Interviewer: The target is a GIY-YIG nuclease family protein from Acidobacteriota, with this sequence: MDSPFDRKAALRAYKERKVRSGIYGIRLKATGRTWPGSANDLDATRNGQWGVLNEGRHLAKDLQAEWTRLGQDAFEYVVLEVLEPCASPLVLKETLKERKAAWAQRLGGAGEGGR

The starting minibinder is: MSEIEKMLKSLLKKFEKLFPSKKEAEEVFSEALDMIKEYDFEDPQEAVFRMYDFYFFIKKLIKNQ

Predicted starting complex, target first:
Amino acid sequence: MDSPFDRKAALRAYKERKVRSGIYGIRLKATGRTWPGSANDLDATRNGQWGVLNEGRHLAKDLQAEWTRLGQDAFEYVVLEVLEPCASPLVLKETLKERKAAWAQRLGGAGEGGR
Amino acid sequence: MSEIEKMLKSLLKKFEKLFPSKKEAEEVFSEALDMIKEYDFEDPQEAVFRMYDFYFFIKKLIKNQ
Repeated sequence: MDSPFDRKAALRAYKERKVRSGIYGIRLKATGRTWPGSANDLDATRNGQWGVLNEGRHLAKDLQAEWTRLGQDAFEYVVLEVLEPCASPLVLKETLKERKAAWAQRLGGAGEGGR
Repeated sequence: MSEIEKMLKSLLKKFEKLFPSKKEAEEVFSEALDMIKEYDFEDPQEAVFRMYDFYFFIKKLIKNQ
């Protein structure tokens, strides 16, 4: 198939797609255990996460081990927070880092009374 | 070879299946990677996630022409 492929137009179209930034979780359905992450593009990151996990190469070794053991249907991608659009890449990067940390703390436990 | 490099090499082989020549696939892959790396990700694995998404975007575009 030699349909004309205009790679400059395709690259521009990809770069100019409307995207949502925010915090996601990869959640094990049976237990609710959630591995949080941050993303400049939540939809693109879901596709990448599934691709990498299905190839067995994810850097989060505990997530990869559970994924390999249980299979992709045991997991779901959840959007935990969508950030407001931000023109500053530096502010966006810092906000994503802060919001991911906040979600990781919340998901790590009840946080009651210092037990 | 780093695990990120292994992932990118594996993905390049997928790109090669989408184009009539290996040279064209390598050129598109390199241009896309340069574009994606402009975002200056704090986590280098995020660049791989974006390259996977770009692969699916292009695959769909080529199949649906």

All structures and binding effects discussed here are computed predictions, not experimental measurements.

What does Phe56Tyr do, in the binder's third helix?

Designer: It is predicted to bind better and becomes the baseline. Either ring rests against target Asn47, and the added hydroxyl shows no hydrogen bond of its own. Elsewhere, binder Phe41 meets target Asn40 and binder Glu42 bonds to target Ser38 and Lys100, while some contacts with target Arg17 and Arg57 lapse. The benefit may be indirect.

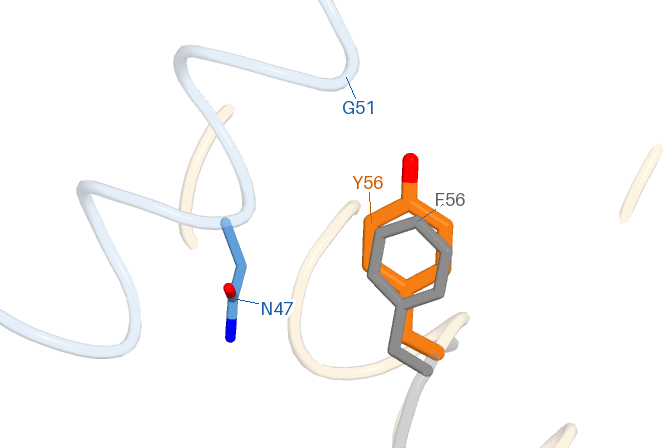
Phe56Tyr, with the old side chain in gray, the new one in orange, and target Asn47 and Gly51 in blue. Each close-up shows one of several predicted models, with close polar atoms joined by dashes; the text follows the consensus of the predictions, so the two can differ.

Interviewer: What about Tyr39Glu, in the second helix?

Designer: Predicted affinity rises sharply, and the substitution is kept. Tyrosine only grazes target Lys15 and Asn40, whereas glutamate hydrogen-bonds to Asn40. Binder Glu46 also engages target Asn40 and the backbone of Asp41, although salt bridges to target Lys15 and Arg17 disappear. A carboxylate is a good acceptor for an amide, which may explain the gain.

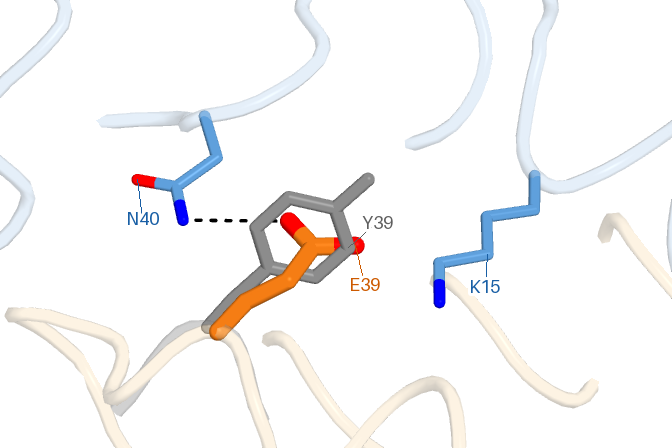
Tyr39Glu beside target Lys15 and Asn40.

Interviewer: And Tyr56Arg, back in the third helix?

Designer: The modelled interaction gets weaker, so Tyr56 stays. Arginine still lies against target Asn47, but binder Asp53 stops packing there, and binder Glu42 leaves target Leu96. An aromatic ring may support this patch better than a flexible, charged chain.

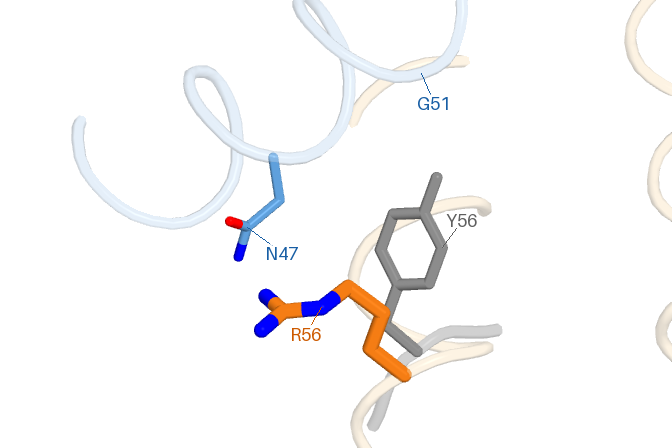
Tyr56Arg with target Asn47 and Gly51.

Interviewer: How does Ser10Glu fare, in the first helix?

Designer: Predicted affinity is about the same, and the baseline stands. Serine hardly reaches target Glu55 and Arg57, while glutamate forms a salt bridge with Arg57. Packing against target Tyr14, Asn40 and Leu96 thins, perhaps offsetting that. Exposed salt bridges also often add little, because water already solvates both charges well.

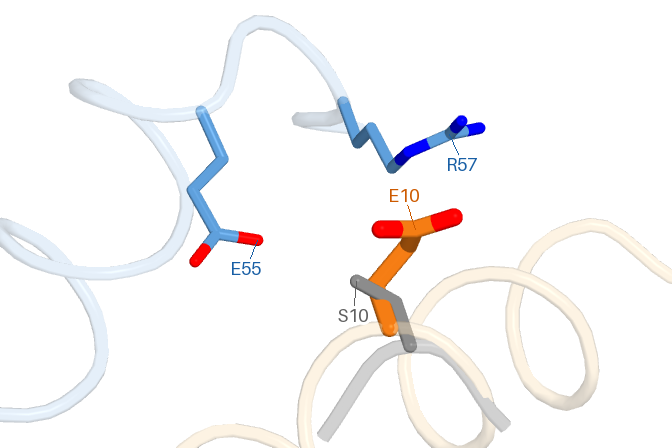
Ser10Glu near target Glu55 and Arg57.

Interviewer: What happens with Ser10Lys together with Asp40Gly, in the loop after the second helix?

Designer: This variant comes out far behind in the prediction and is dropped. Binder Lys10 pairs with target Glu55, but sits near the positive target Arg57, and binder Lys14 loses its own bridge to Glu55. Glycine gives up a salt bridge to target Lys93 for a backbone hydrogen bond to target Asn40. Either substitution could be costly.

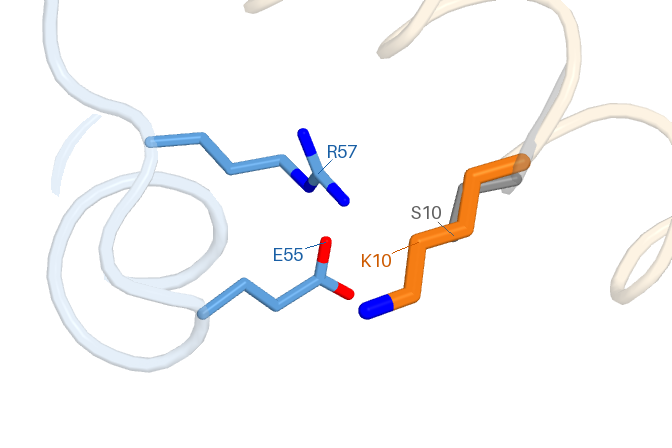
Ser10Lys near target Glu55 and Arg57.

Interviewer: And Asp40Gly alone?

Designer: Predicted affinity is lower, so Asp40 stays. The new backbone bond apparently cannot replace the packing and charge pairing with target Lys93, and glycine may loosen the loop. Binder Met35 also loses target Leu11 and Tyr14. The drop is smaller than for the pair, suggesting that Lys10 adds harm in that combination.

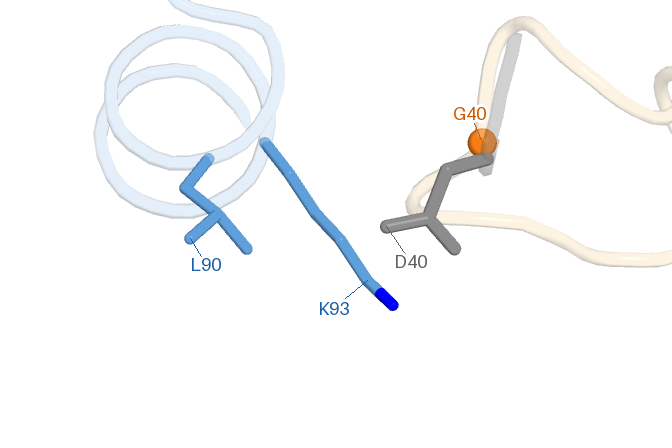
Asp40Gly with target Leu90 and Lys93.

Interviewer: What does Phe57Val do, in the third helix?

Designer: It is predicted to bind worse and is not kept. Phenylalanine spans target Ala13 and Tyr14, while valine reaches only Tyr14. The smaller side chain probably covers too little of that target helix, and its branching is less comfortable in the binder's own helix.

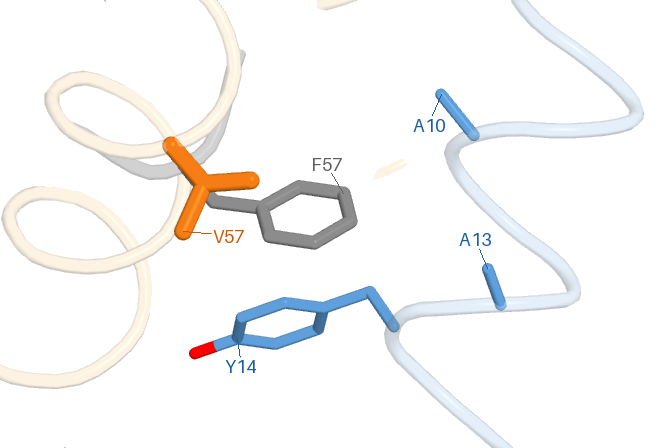
Phe57Val with target Ala10, Ala13 and Tyr14.

Interviewer: How about Glu31Leu, in the second helix?

Designer: The prediction is essentially level, so Glu31 remains. Leucine keeps the contact with target Leu11 but loses the packing and salt bridge with target Arg7. That bridge seems dispensable, possibly because binder Glu27 also pairs with Arg7.

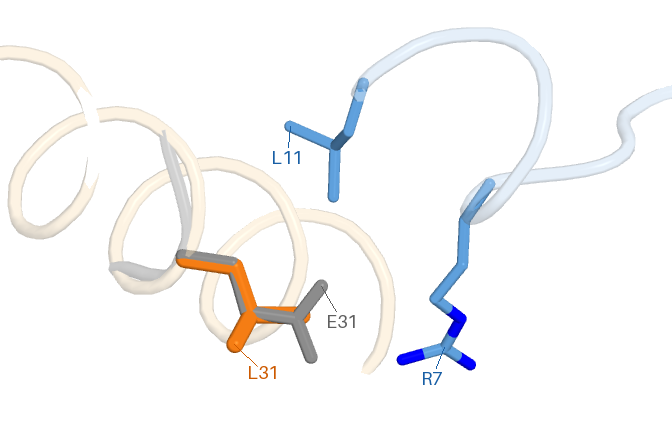
Glu31Leu beside target Arg7 and Leu11.

Interviewer: What comes of Phe19Tyr, in the loop after the first helix, with Phe54Arg in the third?

Designer: Predicted affinity falls, and neither is kept. Binder residue 19 loses target Phe5 and finds no stable partner. Arg54 gains a backbone hydrogen bond with target Tyr14, but abandons target Leu11 and brings positive charge close to target Lys15. The salt bridges to target Arg7 go too. Both substitutions disturb hydrophobic contacts, and their effects cannot be separated here.

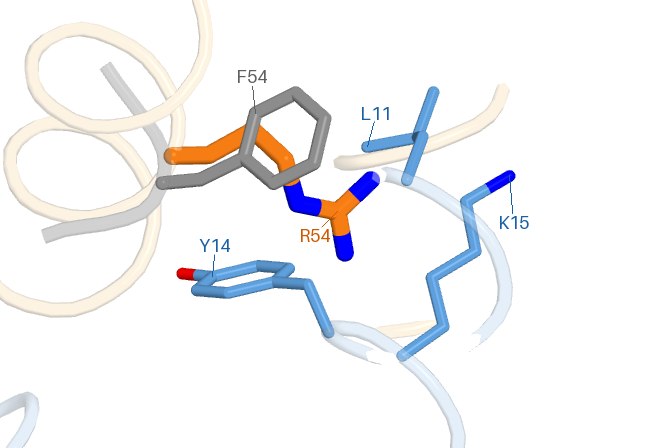
Phe54Arg with target Leu11, Tyr14 and Lys15.

Interviewer: And Phe54Met by itself?

Designer: It comes out behind in the prediction, leaving Phe54 in place. Methionine touches the same target residues, Leu11 and Tyr14, but binder Met35 and Arg50 lose contacts with Tyr14. A flat, rigid ring may organize this patch in a way that hydrophobicity alone does not.

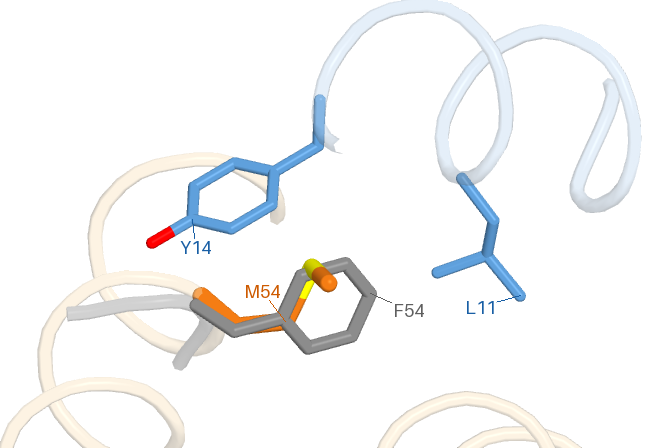
Phe54Met beside target Leu11 and Tyr14.

Interviewer: What about Met7Leu with Ser10Glu, both in the first helix?

Designer: The modelled interaction gets stronger, and both enter the baseline. Leucine keeps methionine's contacts with target Arg57 and Leu59 but not Val52, while Glu10 bridges to Arg57. Binder Lys14 and Phe49 gain packing on target Glu55 and His58, respectively. Since Ser10Glu alone makes little difference, leucine probably matters, by itself or in partnership with the glutamate.

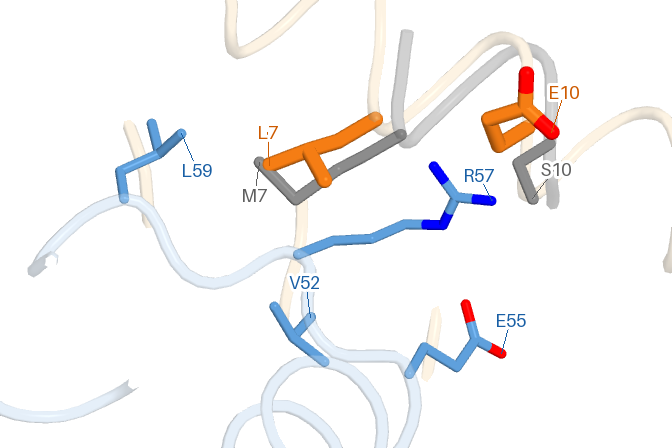
Met7Leu and Ser10Glu with target Val52, Glu55, Arg57 and Leu59.

Interviewer: How does Glu39Leu do, in the second helix?

Designer: Predicted affinity is lower, so Glu39 stays. Leucine's side chain cannot hydrogen-bond to target Asn40 and merely brushes it. Binder Glu46 also loses its bond to that residue's backbone. This fits a site that prefers a polar partner.

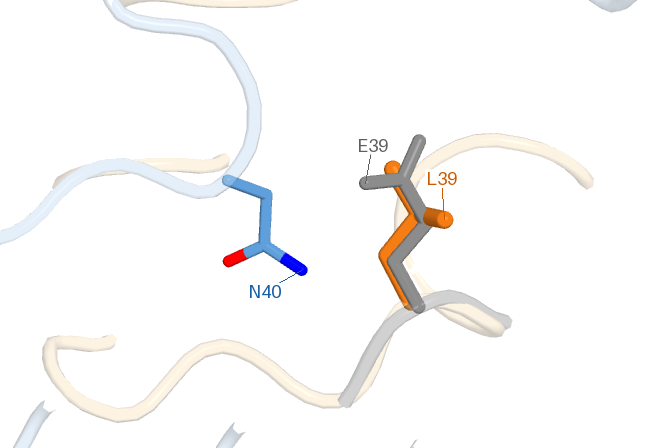
Glu39Leu beside target Asn40.

Interviewer: And Glu39Tyr combined with Val48Ile, in the third helix?

Designer: That variant is predicted to bind much worse and is discarded. Tyrosine loses the hydrogen bond to target Asn40 and only skims target Lys15. Binder residue 48 has marginal contact with target Val52 either way. The earlier results make position 39 the likelier cause, though a cost from isoleucine cannot be excluded.

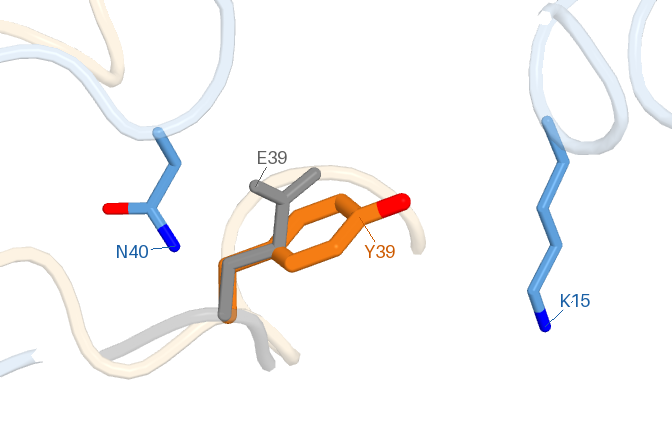
Glu39Tyr with target Lys15 and Asn40.

Interviewer: What does Asp53Ile do, in the middle of the third helix?

Designer: Predicted affinity falls steeply, and Asp53 is retained. Aspartate hydrogen-bonds to target Tyr14 and Asn47, linking two target helices. Isoleucine rests on target Ala44 and Thr45 and makes neither bond, probably leaving polar groups unpartnered within the interface. The binder's first helix also loses packing on target Leu59.

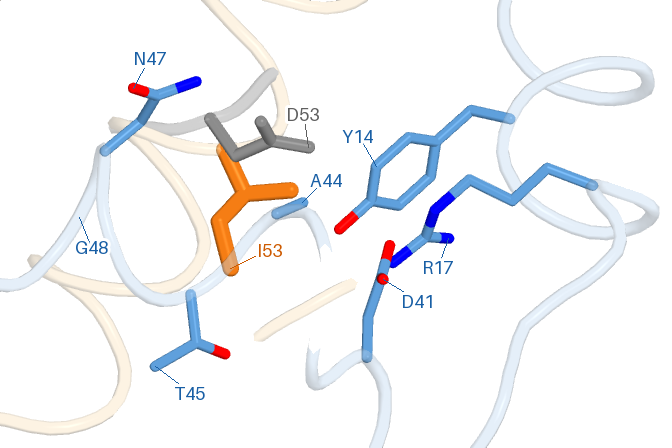
Asp53Ile among target residues including Tyr14, Ala44, Thr45 and Asn47.

Interviewer: How about Phe19Val, in the first loop?

Designer: The modelled interaction is about as strong as before, and the baseline keeps Phe19. Valine holds on to target Phe5 and adds target Pro4, which binder Pro20 also meets. A smaller hydrophobic side chain appears sufficient here.

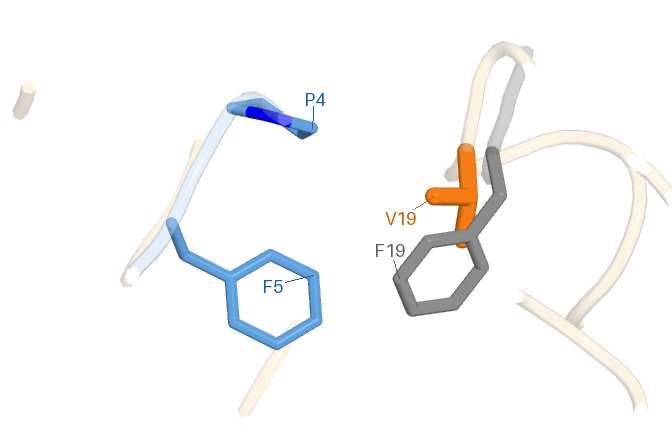
Phe19Val beside target Pro4 and Phe5.

Interviewer: And Glu42Tyr, in the second loop?

Designer: The modelled interaction weakens, so Glu42 stays. Glutamate hydrogen-bonds to target Ser38, lies against Leu96 and Lys97, and pairs with Lys100. Tyrosine makes no lasting target contact, and binder Asp40 stops packing against target Lys93. This lysine-rich surface seems to favor an acidic loop.

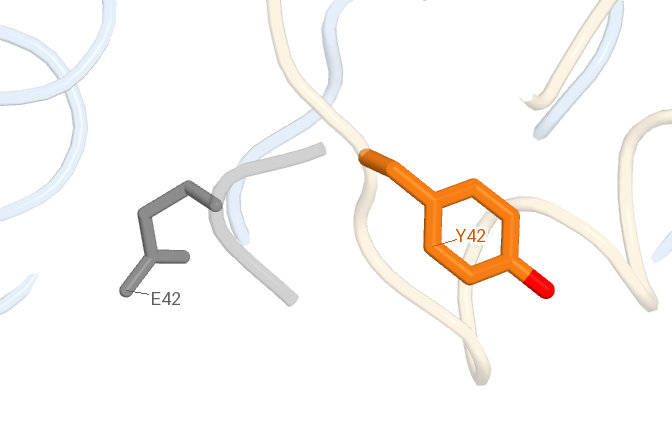
Glu42Tyr with the old binder laid onto the new pose, and no target residue close enough to be drawn.

Interviewer: What happens with Glu31Asp, in the second helix?

Designer: Predicted affinity hardly moves, and the substitution is not adopted. The shorter acid still touches target Leu11 but no longer bridges to target Arg7. As with leucine at this position, losing that bridge appears to cost little.

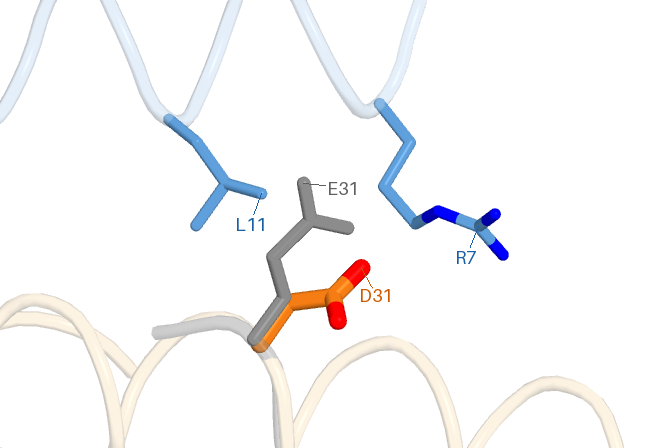
Glu31Asp beside target Arg7 and Leu11.

Interviewer: And Phe57Glu, in the third helix?

Designer: It is predicted to bind worse, so Phe57 remains. Glutamate keeps target Tyr14 but loses Ala13, and binder Ile62 parts from target Phe5. Valine loses the same Ala13 contact, so the missing ring is a likelier common cause than charge.

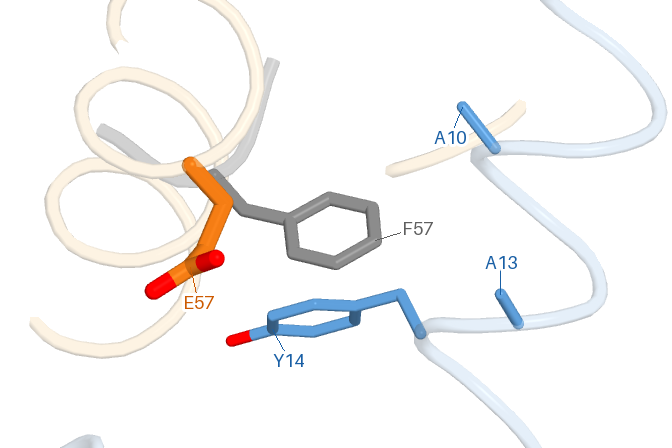
Phe57Glu with target Ala10, Ala13 and Tyr14.

Interviewer: Which design is best overall?

Designer: The one carrying Met7Leu, Ser10Glu, Tyr39Glu and Phe56Tyr. Its predicted affinity is far higher than the starting design's, and its interface is modelled with confidence.

Its sequence is: MSEIEKLLKELLKKFEKLFPSKKEAEEVFSEALDMIKEEDFEDPQEAVFRMYDFYYFIKKLIKNQ

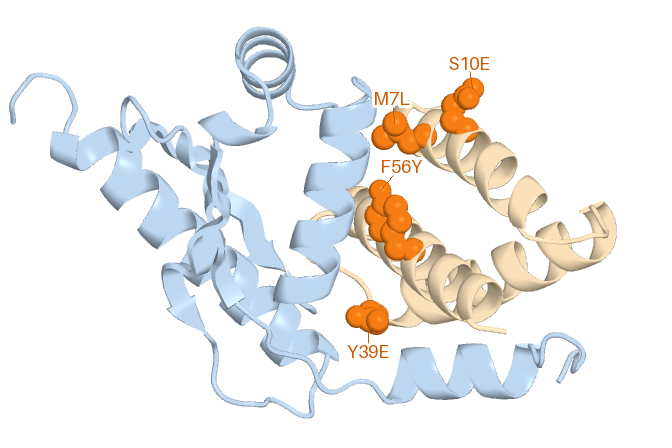
The whole final complex, with the target in pale blue, the binder in pale orange, and side chains that differ from the start as orange spheres.

Interviewer: What does this target want from a binder?

Designer: The predictions favor well-placed acidic side chains: binder Asp53 between target Tyr14 and Asn47, Glu39 at target Asn40, and Asp40 and Glu42 facing target Lys93 and Lys100. They also favor aromatic rings along the binder's third helix, with Phe54 and Phe57 around target Tyr14, and Tyr56 at target Asn47. Binder Phe49 and Tyr52 cover the helix bearing target Val52, though no variant tests them. In the first helix, Leu7 and Glu10 are favored together beside target Arg57.

Binder position 31 tolerates leucine or aspartate, and position 19 tolerates valine. The predictions argue against replacing the key acids with hydrophobic residues or glycine, and against trading the rings at 54, 56 and 57 for smaller or more flexible side chains. Less certainly, since the evidence comes from paired substitutions, they disfavor added positive charge beside target Lys15 or Arg57.